Varying a nanobody against a MarR family regulator

A phenylalanine on a helix near the N terminus is the landmark of this site on the target, a MarR family DNA-binding transcriptional regulator from Actinomycetes. The binder is a nanobody of 118 residues. All structures and binding outcomes here are computer predictions, not measurements.

Target sequence: MNHPRRELDPVIHSPVRFSVVAALSGVEQAEFRFIRDTVEVSDSALSQHVAALEQAGYVKVTKGRAGRRAKTWLALTESGRRAFTHHLAVLNRIATEPPQPPPEP

Starting nanobody: EVQLVESGGGLVQAGGSLRLSCAASGFTFSDAIMGWYRQAPGKQRVVVASIFPLVIFIYPDSVKGRFTISRDNAKNTVYLQMNSLKPEDTAVYYCAKRDWFDLSDWHWGQGTQVTVSS

Here is the predicted structure of the unmutated complex.
Amino acid sequence: MNHPRRELDPVIHSPVRFSVVAALSGVEQAEFRFIRDTVEVSDSALSQHVAALEQAGYVKVTKGRAGRRAKTWLALTESGRRAFTHHLAVLNRIATEPPQPPPEP
Amino acid sequence: EVQLVESGGGLVQAGGSLRLSCAASGFTFSDAIMGWYRQAPGKQRVVVASIFPLVIFIYPDSVKGRFTISRDNAKNTVYLQMNSLKPEDTAVYYCAKRDWFDLSDWHWGQGTQVTVSS
Repeated sequence: MNHPRRELDPVIHSPVRFSVVAALSGVEQAEFRFIRDTVEVSDSALSQHVAALEQAGYVKVTKGRAGRRAKTWLALTESGRRAFTHHLAVLNRIATEPPQPPPEP
Repeated sequence: EVQLVESGGGLVQAGGSLRLSCAASGFTFSDAIMGWYRQAPGKQRVVVASIFPLVIFIYPDSVKGRFTISRDNAKNTVYLQMNSLKPEDTAVYYCAKRDWFDLSDWHWGQGTQVTVSS
């Protein structure tokens, strides 16, 4: 029997990618800039993490324009929402595990 | 070195509220998994609330709707707001940090006593 941590999705189990997926789980879509500022990373860092999420099939990237400004929108796919839900279930099992260190003197 | 210092515990009547604080240092706070745990006499230490990077929360059913964990990254502080307190909430409350990449790597504060009387 393996410890539940072995069920964690390695694509989602990154502090930044977890934060990106969590932020997107509450909305239909969000602008790249909003997610960047919410998770407090640079453009290049977010772009790399979004690429990994897109390659895994978890995030859809939509590009367009608002007037003269290029805009990029991010959304979770159905697969991404299911993967995130499963990841949270695994974390909940790990978090409720009794973390009892030996008693202190 | 990791340091976690709890405060805000005390004696409160049933139905009352307390807010616990945990000041943290010695690690990248915004990347950490933070949590509040409690231990009643003769019992295992159990989770009360966890907060992951961003605002993802995990609560057991026994405190859901009554307790709220939050974090202030600017102050490196995690909070536990406890409302509608019951005598069964009496315990020592601990702040804990878990390493994101090694979830068996725990760091604990010294604990703060919460006592709920009727």

Numbering runs sequentially along each chain, without an antibody scheme. Each round mutates the parent sequence, meaning the best nanobody so far.

Round 1. The variant with D to F at position 31 and I to P at position 58 should, by prediction, bind far more tightly than the starting sequence, which has no reliable pose. In CDR1, F31 now lies against target P15, V16 and V39, while P58 in CDR2 grazes target N92. A ring plausibly suits that nonpolar patch better than a carboxylate, but the two mutations share the credit, and both carry forward.

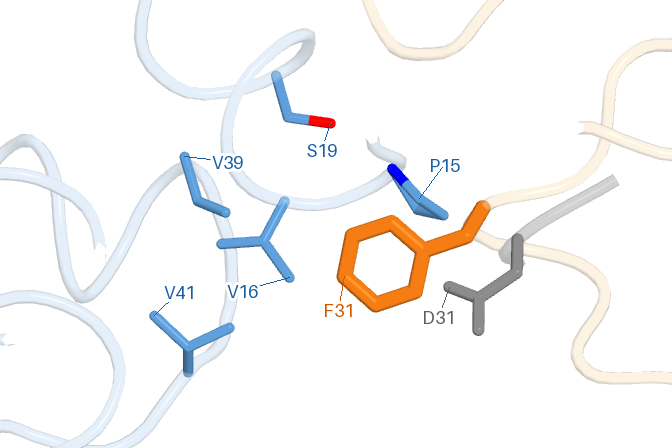
D to F at position 31 with target P15, V16 and V39; close-ups show the old side chain in gray, the new in orange and target residues in blue. Each close-up shows one of several predicted models, with close polar atoms joined by dashes; the text follows the consensus of the predictions, so the two can differ.

Round 2. P to Q at position 53 is a keeper, predicted to bind better. The proline rests on target F18, whereas the glutamine hydrogen bonds to target S19. Neighbouring contacts rearrange: binder F52 trades target L91 for P15, and binder W100 gains a hydrogen bond to the backbone of target H13. Giving the serine a polar partner probably helps, and Q53 joins the parent sequence.

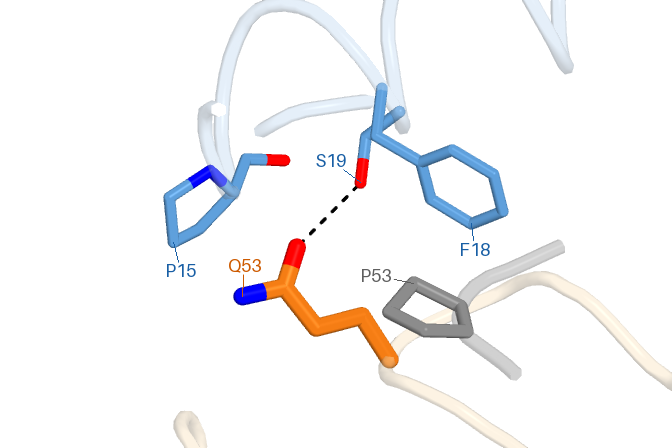
P to Q at position 53 with target P15, F18 and S19.

Round 3. Relative to the parent sequence, F to S at position 52 with R to K at position 98 makes a far poorer predicted binder. Beforehand, F52 covers target P15 and F18, and R98 in CDR3 meets target A95. Afterwards, the nanobody cannot be placed reliably. Losing the large nonpolar ring is a plausible cause, though this pair alone cannot establish it.

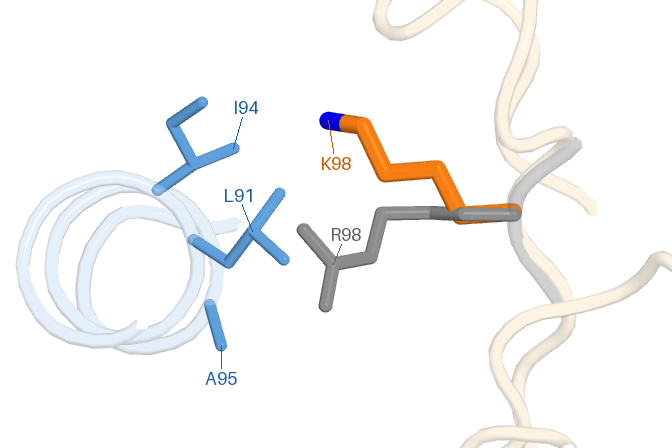
R to K at position 98, overlaid on the parent pose, with target L91, I94 and A95.

Round 4. With F to M at position 52, predicted affinity trails that of the parent sequence by a wide margin. Methionine keeps target F18 and reaches L91 but leaves P15. Binder W100 also loses a hydrogen bond to the backbone of target H13, and binder L103 leaves target L91. The cost may therefore depend on how the surrounding residues respond.

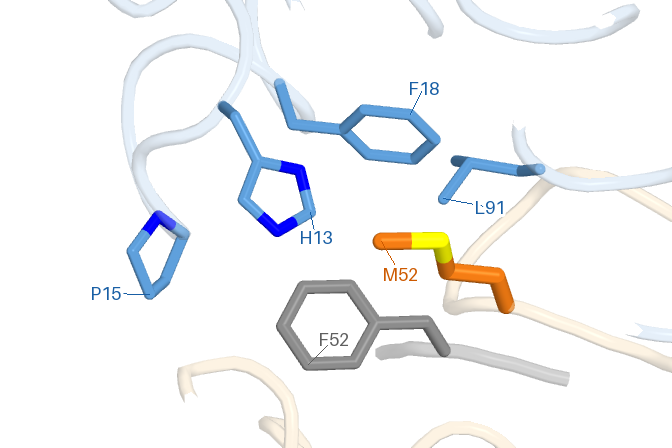
F to M at position 52 with target H13, P15, F18 and L91.

Round 5. The variant with only R to K at position 98 is expected to bind about as well as the parent sequence, which stays unchanged. Lysine lies against target I94 instead of A95, and the two long, positive side chains seem interchangeable. This points to the serine at position 52 as the main liability in round 3.

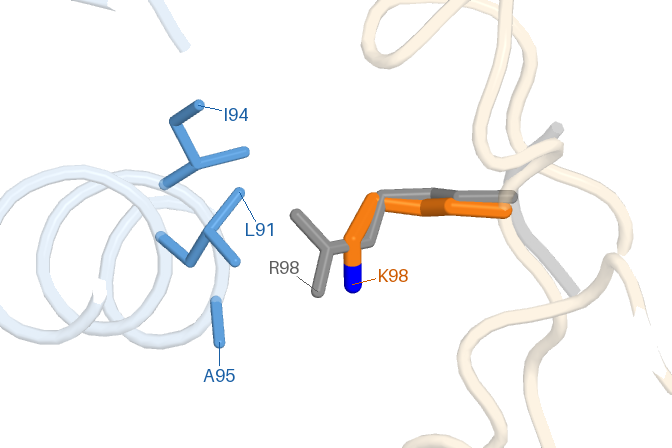
R to K at position 98 with target L91, I94 and A95.

Round 6. Q to M at position 53 is one to drop, with weaker predicted binding. Methionine touches target P15 but cannot replace the hydrogen bond to target S19. Since the side chains are similar in length, the polar amide is probably what makes glutamine preferable to both methionine and proline.

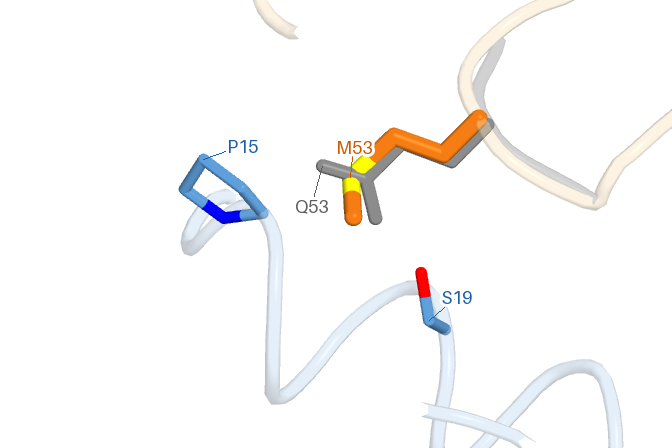
Q to M at position 53 with target P15 and S19.

Round 7. F to M at position 57 with P to I at position 58 makes a much poorer modelled binder than the parent sequence. F57 sits against target L88 and L91, while M57 finds no lasting contact. Restoring isoleucine at 58 gives fuller contact with target N92, which apparently cannot compensate. Either mutation could contribute to the loss.

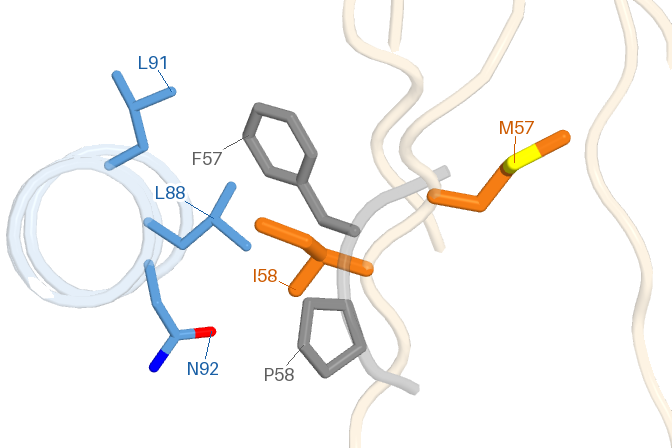
F to M at position 57 and P to I at position 58 with target L88, L91 and N92.

Round 8. With F to N at position 52 and V to I at position 55, computed affinity falls far below that of the parent sequence. Both original residues touch target F18, with F52 also on P15 and V55 on A22. The variant has no dependable pose. A polar amide seems ill suited to this nonpolar surface, although the bulkier isoleucine may also matter.

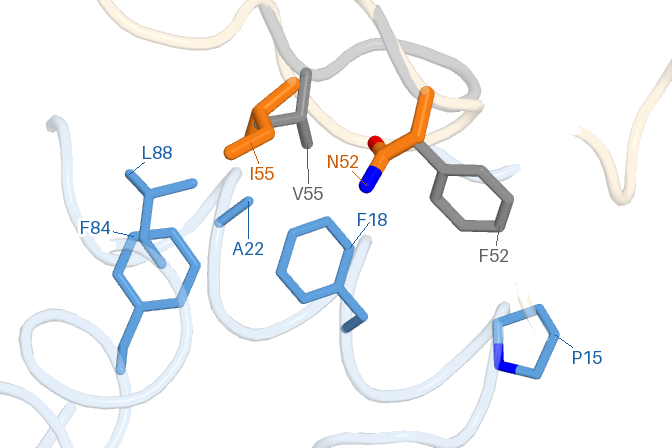
F to N at position 52 and V to I at position 55, overlaid on the parent pose, with target P15, F18 and A22.

Round 9. The variant with F to A at position 52 is predicted to bind far less tightly than the parent sequence. Trimming the side chain to a methyl removes the ring that covers target P15 and F18, and no convincing pose remains. Alanine is nonpolar too, so this position appears to need bulk as well.

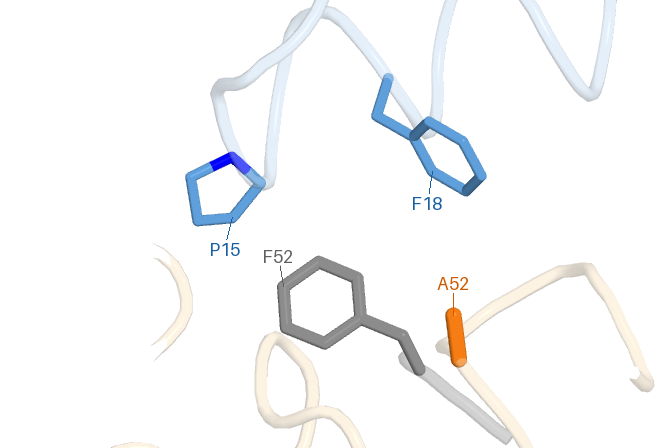
F to A at position 52 with target P15 and F18.

Round 10. P to A at position 58 with R to K at position 98 brings no predicted gain or loss. The A58 backbone hydrogen bonds to target N92, which proline only grazes, and K98 again shifts from target A95 to I94. Binder F57 exchanges target L88 for N92. An added hydrogen bond need not improve a design, and neither mutation is kept.

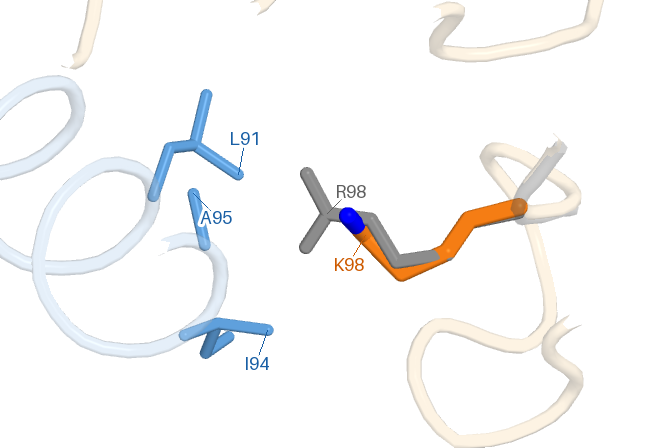
R to K at position 98 with target L91, I94 and A95.

Round 11. Relative to the parent sequence, R to I at position 98 makes a better predicted binder. Isoleucine touches target A95 just as arginine does, but binder F57 and W106 now close in on that alanine too, while binder V47 leaves it. Binder P58 also settles against target N92. A compact, uncharged side chain probably allows closer packing around this helix than arginine or lysine does. I98 carries forward.

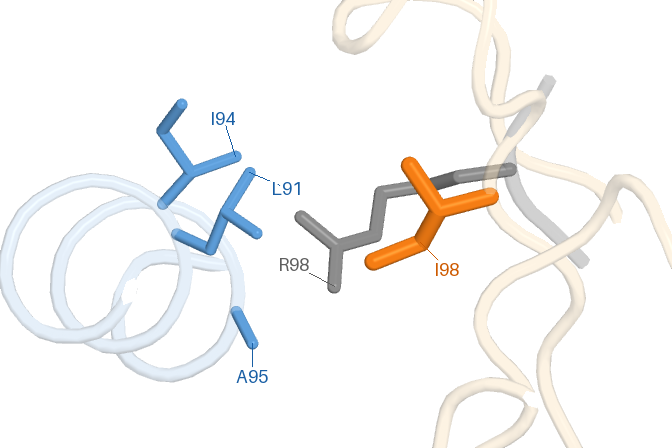
R to I at position 98 with target L91, I94 and A95.

Round 12. With F to Y at position 31 and S to L at position 50, predicted affinity roughly equals that of the parent sequence. Y31 keeps target P15, and L50 presses on target A95, which serine hardly reaches. However, binder F57 loses A95, and binder Y37 and P58 lose target P98 and N92, respectively. The changes seem to cancel, and the parent sequence stands.

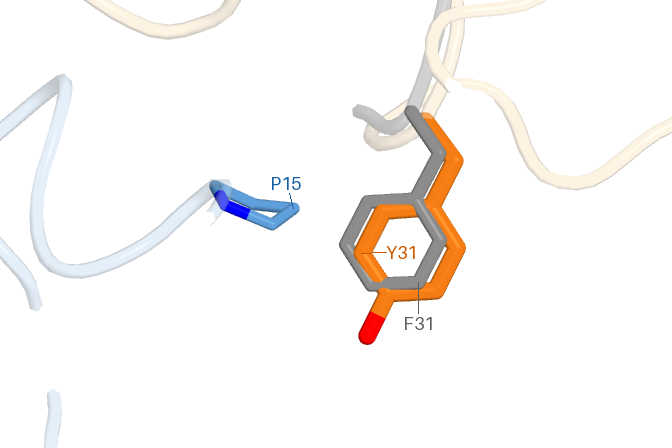
F to Y at position 31 with target P15.

Round 13. The variant with L to D at position 54 and W to P at position 106 is expected to bind far more weakly than the parent sequence. L54 only brushes target T38, whereas W106 spreads across target A95, P98 and P99. No reliable pose survives. Losing the broad indole is a likely cause, but the new charge and the constrained backbone may contribute.

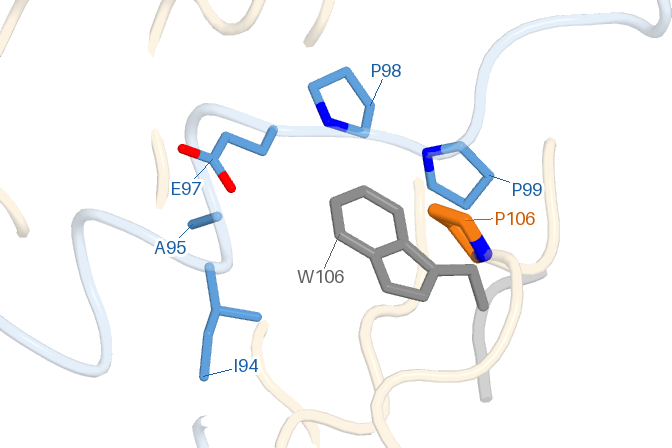
W to P at position 106, overlaid on the parent pose, with target A95, P98 and P99.

Round 14. F to N at position 101 with L to M at position 103 is a pair to drop, modelled as binding worse. N101 gives up the ring's contact with target P15. M103 keeps target I94 but exchanges L8 and L91 for the more polar R5 and H13. Both CDR3 mutations shed nonpolar packing, so either might be responsible.

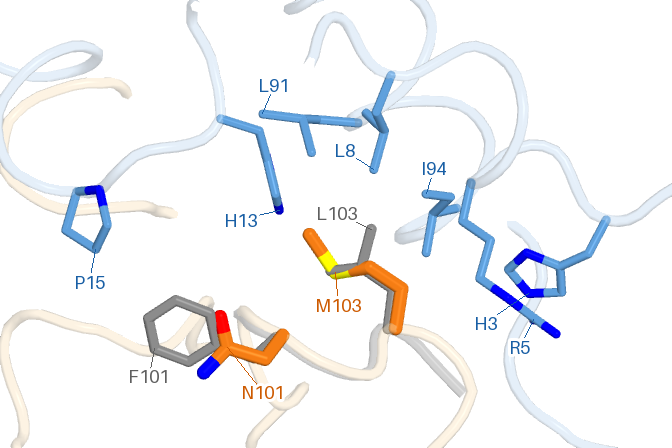
F to N at position 101 and L to M at position 103 with target R5, L8, H13, P15, L91 and I94.

Round 15. Relative to the parent sequence, F to Y at position 31 alone gives an equivalent predicted binder. Either ring lies on target P15, and other contacts hold. The hydroxyl seems to be tolerated without adding anything, so F31 stays.

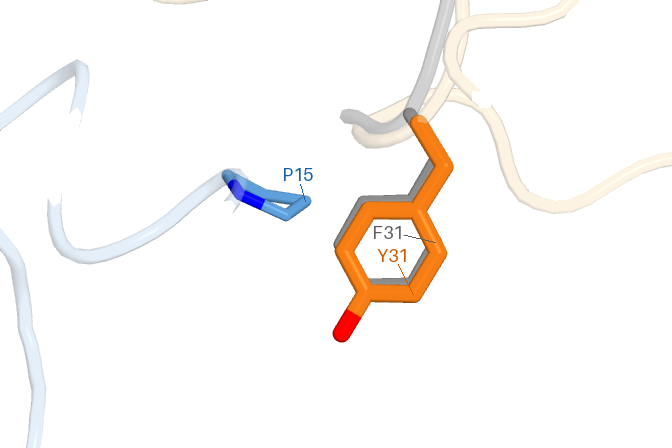
F to Y at position 31 with target P15.

Round 16. With F to Y at position 57, computed affinity lags far behind that of the parent sequence. F57 nestles among target L88, L91, N92 and A95, but the tyrosine variant has no trustworthy pose. The same hydroxyl that is harmless at position 31 may here be crowded, or buried without a partner.

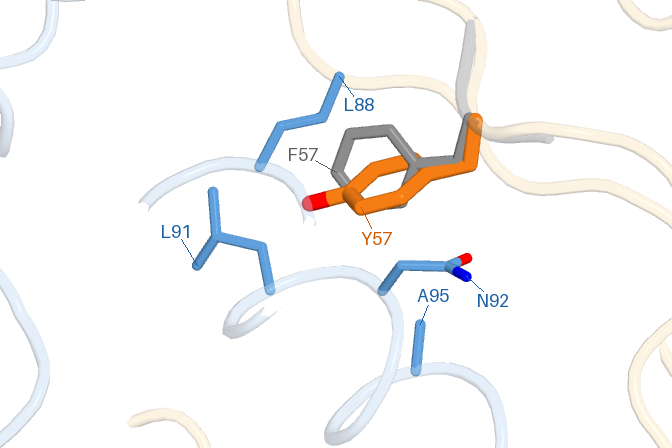
F to Y at position 57, overlaid on the parent pose, with target L88, L91, N92 and A95.

Round 17. The variant with only F to N at position 101 is predicted to bind less tightly than the parent sequence. Contact with target P15 again disappears, and binder F57 slips off target A95. This mutation is thus enough to cause a loss like that in round 14, probably because a small amide cannot cover the proline as a ring does.

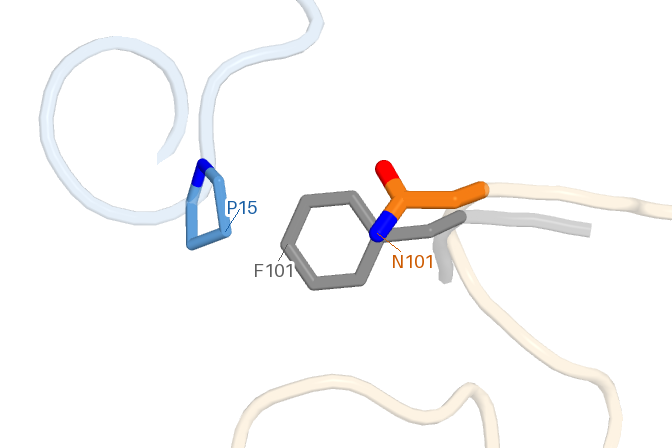
F to N at position 101 with target P15.

Round 18. L to F at position 103 offers no gain and no loss in modelled binding. Phenylalanine retains target L8, L91 and I94 and adds H13. There appears to be room for a larger nonpolar group but little reward, and L103 remains.

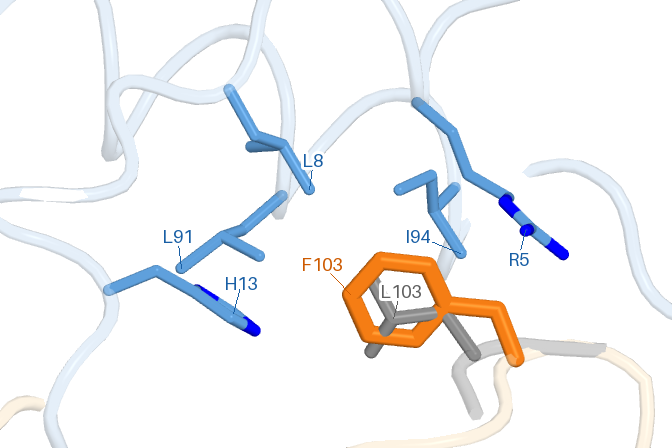
L to F at position 103 with target L8, H13, L91 and I94.

Round 19. Relative to the parent sequence, which now carries I98, F to M at position 52 makes a roughly equivalent predicted binder. Methionine keeps target F18 and loses P15, while binder Q53 gains a hydrogen bond to the P15 backbone and binder I33 reaches target L91. Binder F57 and P58 lose target A95 and N92, respectively. The contacts only partly explain the contrast with round 4, but a mutation's effect evidently depends on its background. F52 is retained.

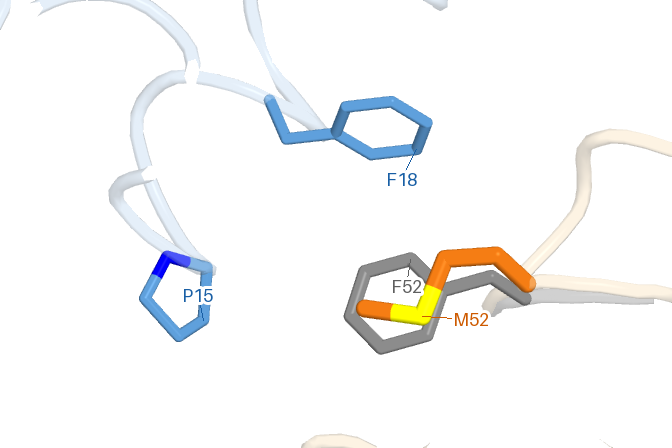
F to M at position 52 with target P15 and F18.

The best design overall comes from round 11. It differs from the start by F31, Q53, P58 and I98, has a confidently modelled interface, and is predicted to bind far better.

Final nanobody: EVQLVESGGGLVQAGGSLRLSCAASGFTFSFAIMGWYRQAPGKQRVVVASIFQLVIFPYPDSVKGRFTISRDNAKNTVYLQMNSLKPEDTAVYYCAKIDWFDLSDWHWGQGTQVTVSS

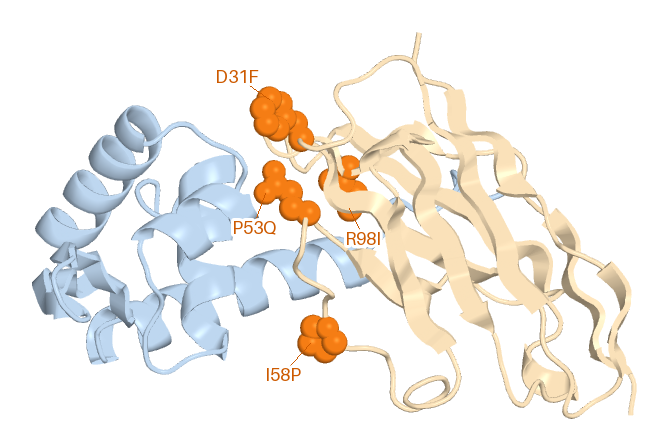
The final complex, with the target in pale blue, the binder in pale orange and side chains that differ from the start as orange spheres.

Around target P15 and F18, the predictions favor broad nonpolar cover from binder F31, F52, V55, W100 and F101. Tyrosine serves equally at position 31, while methionine matches phenylalanine at 52 only in the I98 background. Hydrogen bonds accompany this packing, from binder Q53 to target S19 and from binder W100 to target H13.

Along the target helix from L88 to T96, they favor phenylalanine at binder position 57, isoleucine over a long positive side chain at 98, and leucine or phenylalanine at 103. Binder W106 and W108 meet the proline-rich loop that follows, and framework residues Y37 and R45 add hydrogen bonds to target A95 and Q100, respectively.

The changes to avoid, by these predictions, are small or polar residues at binder position 52, a hydroxyl on the ring at 57, and loss of the amide at 53 or the ring at 101. Replacing W106 also looks risky, though that evidence comes from a paired mutation.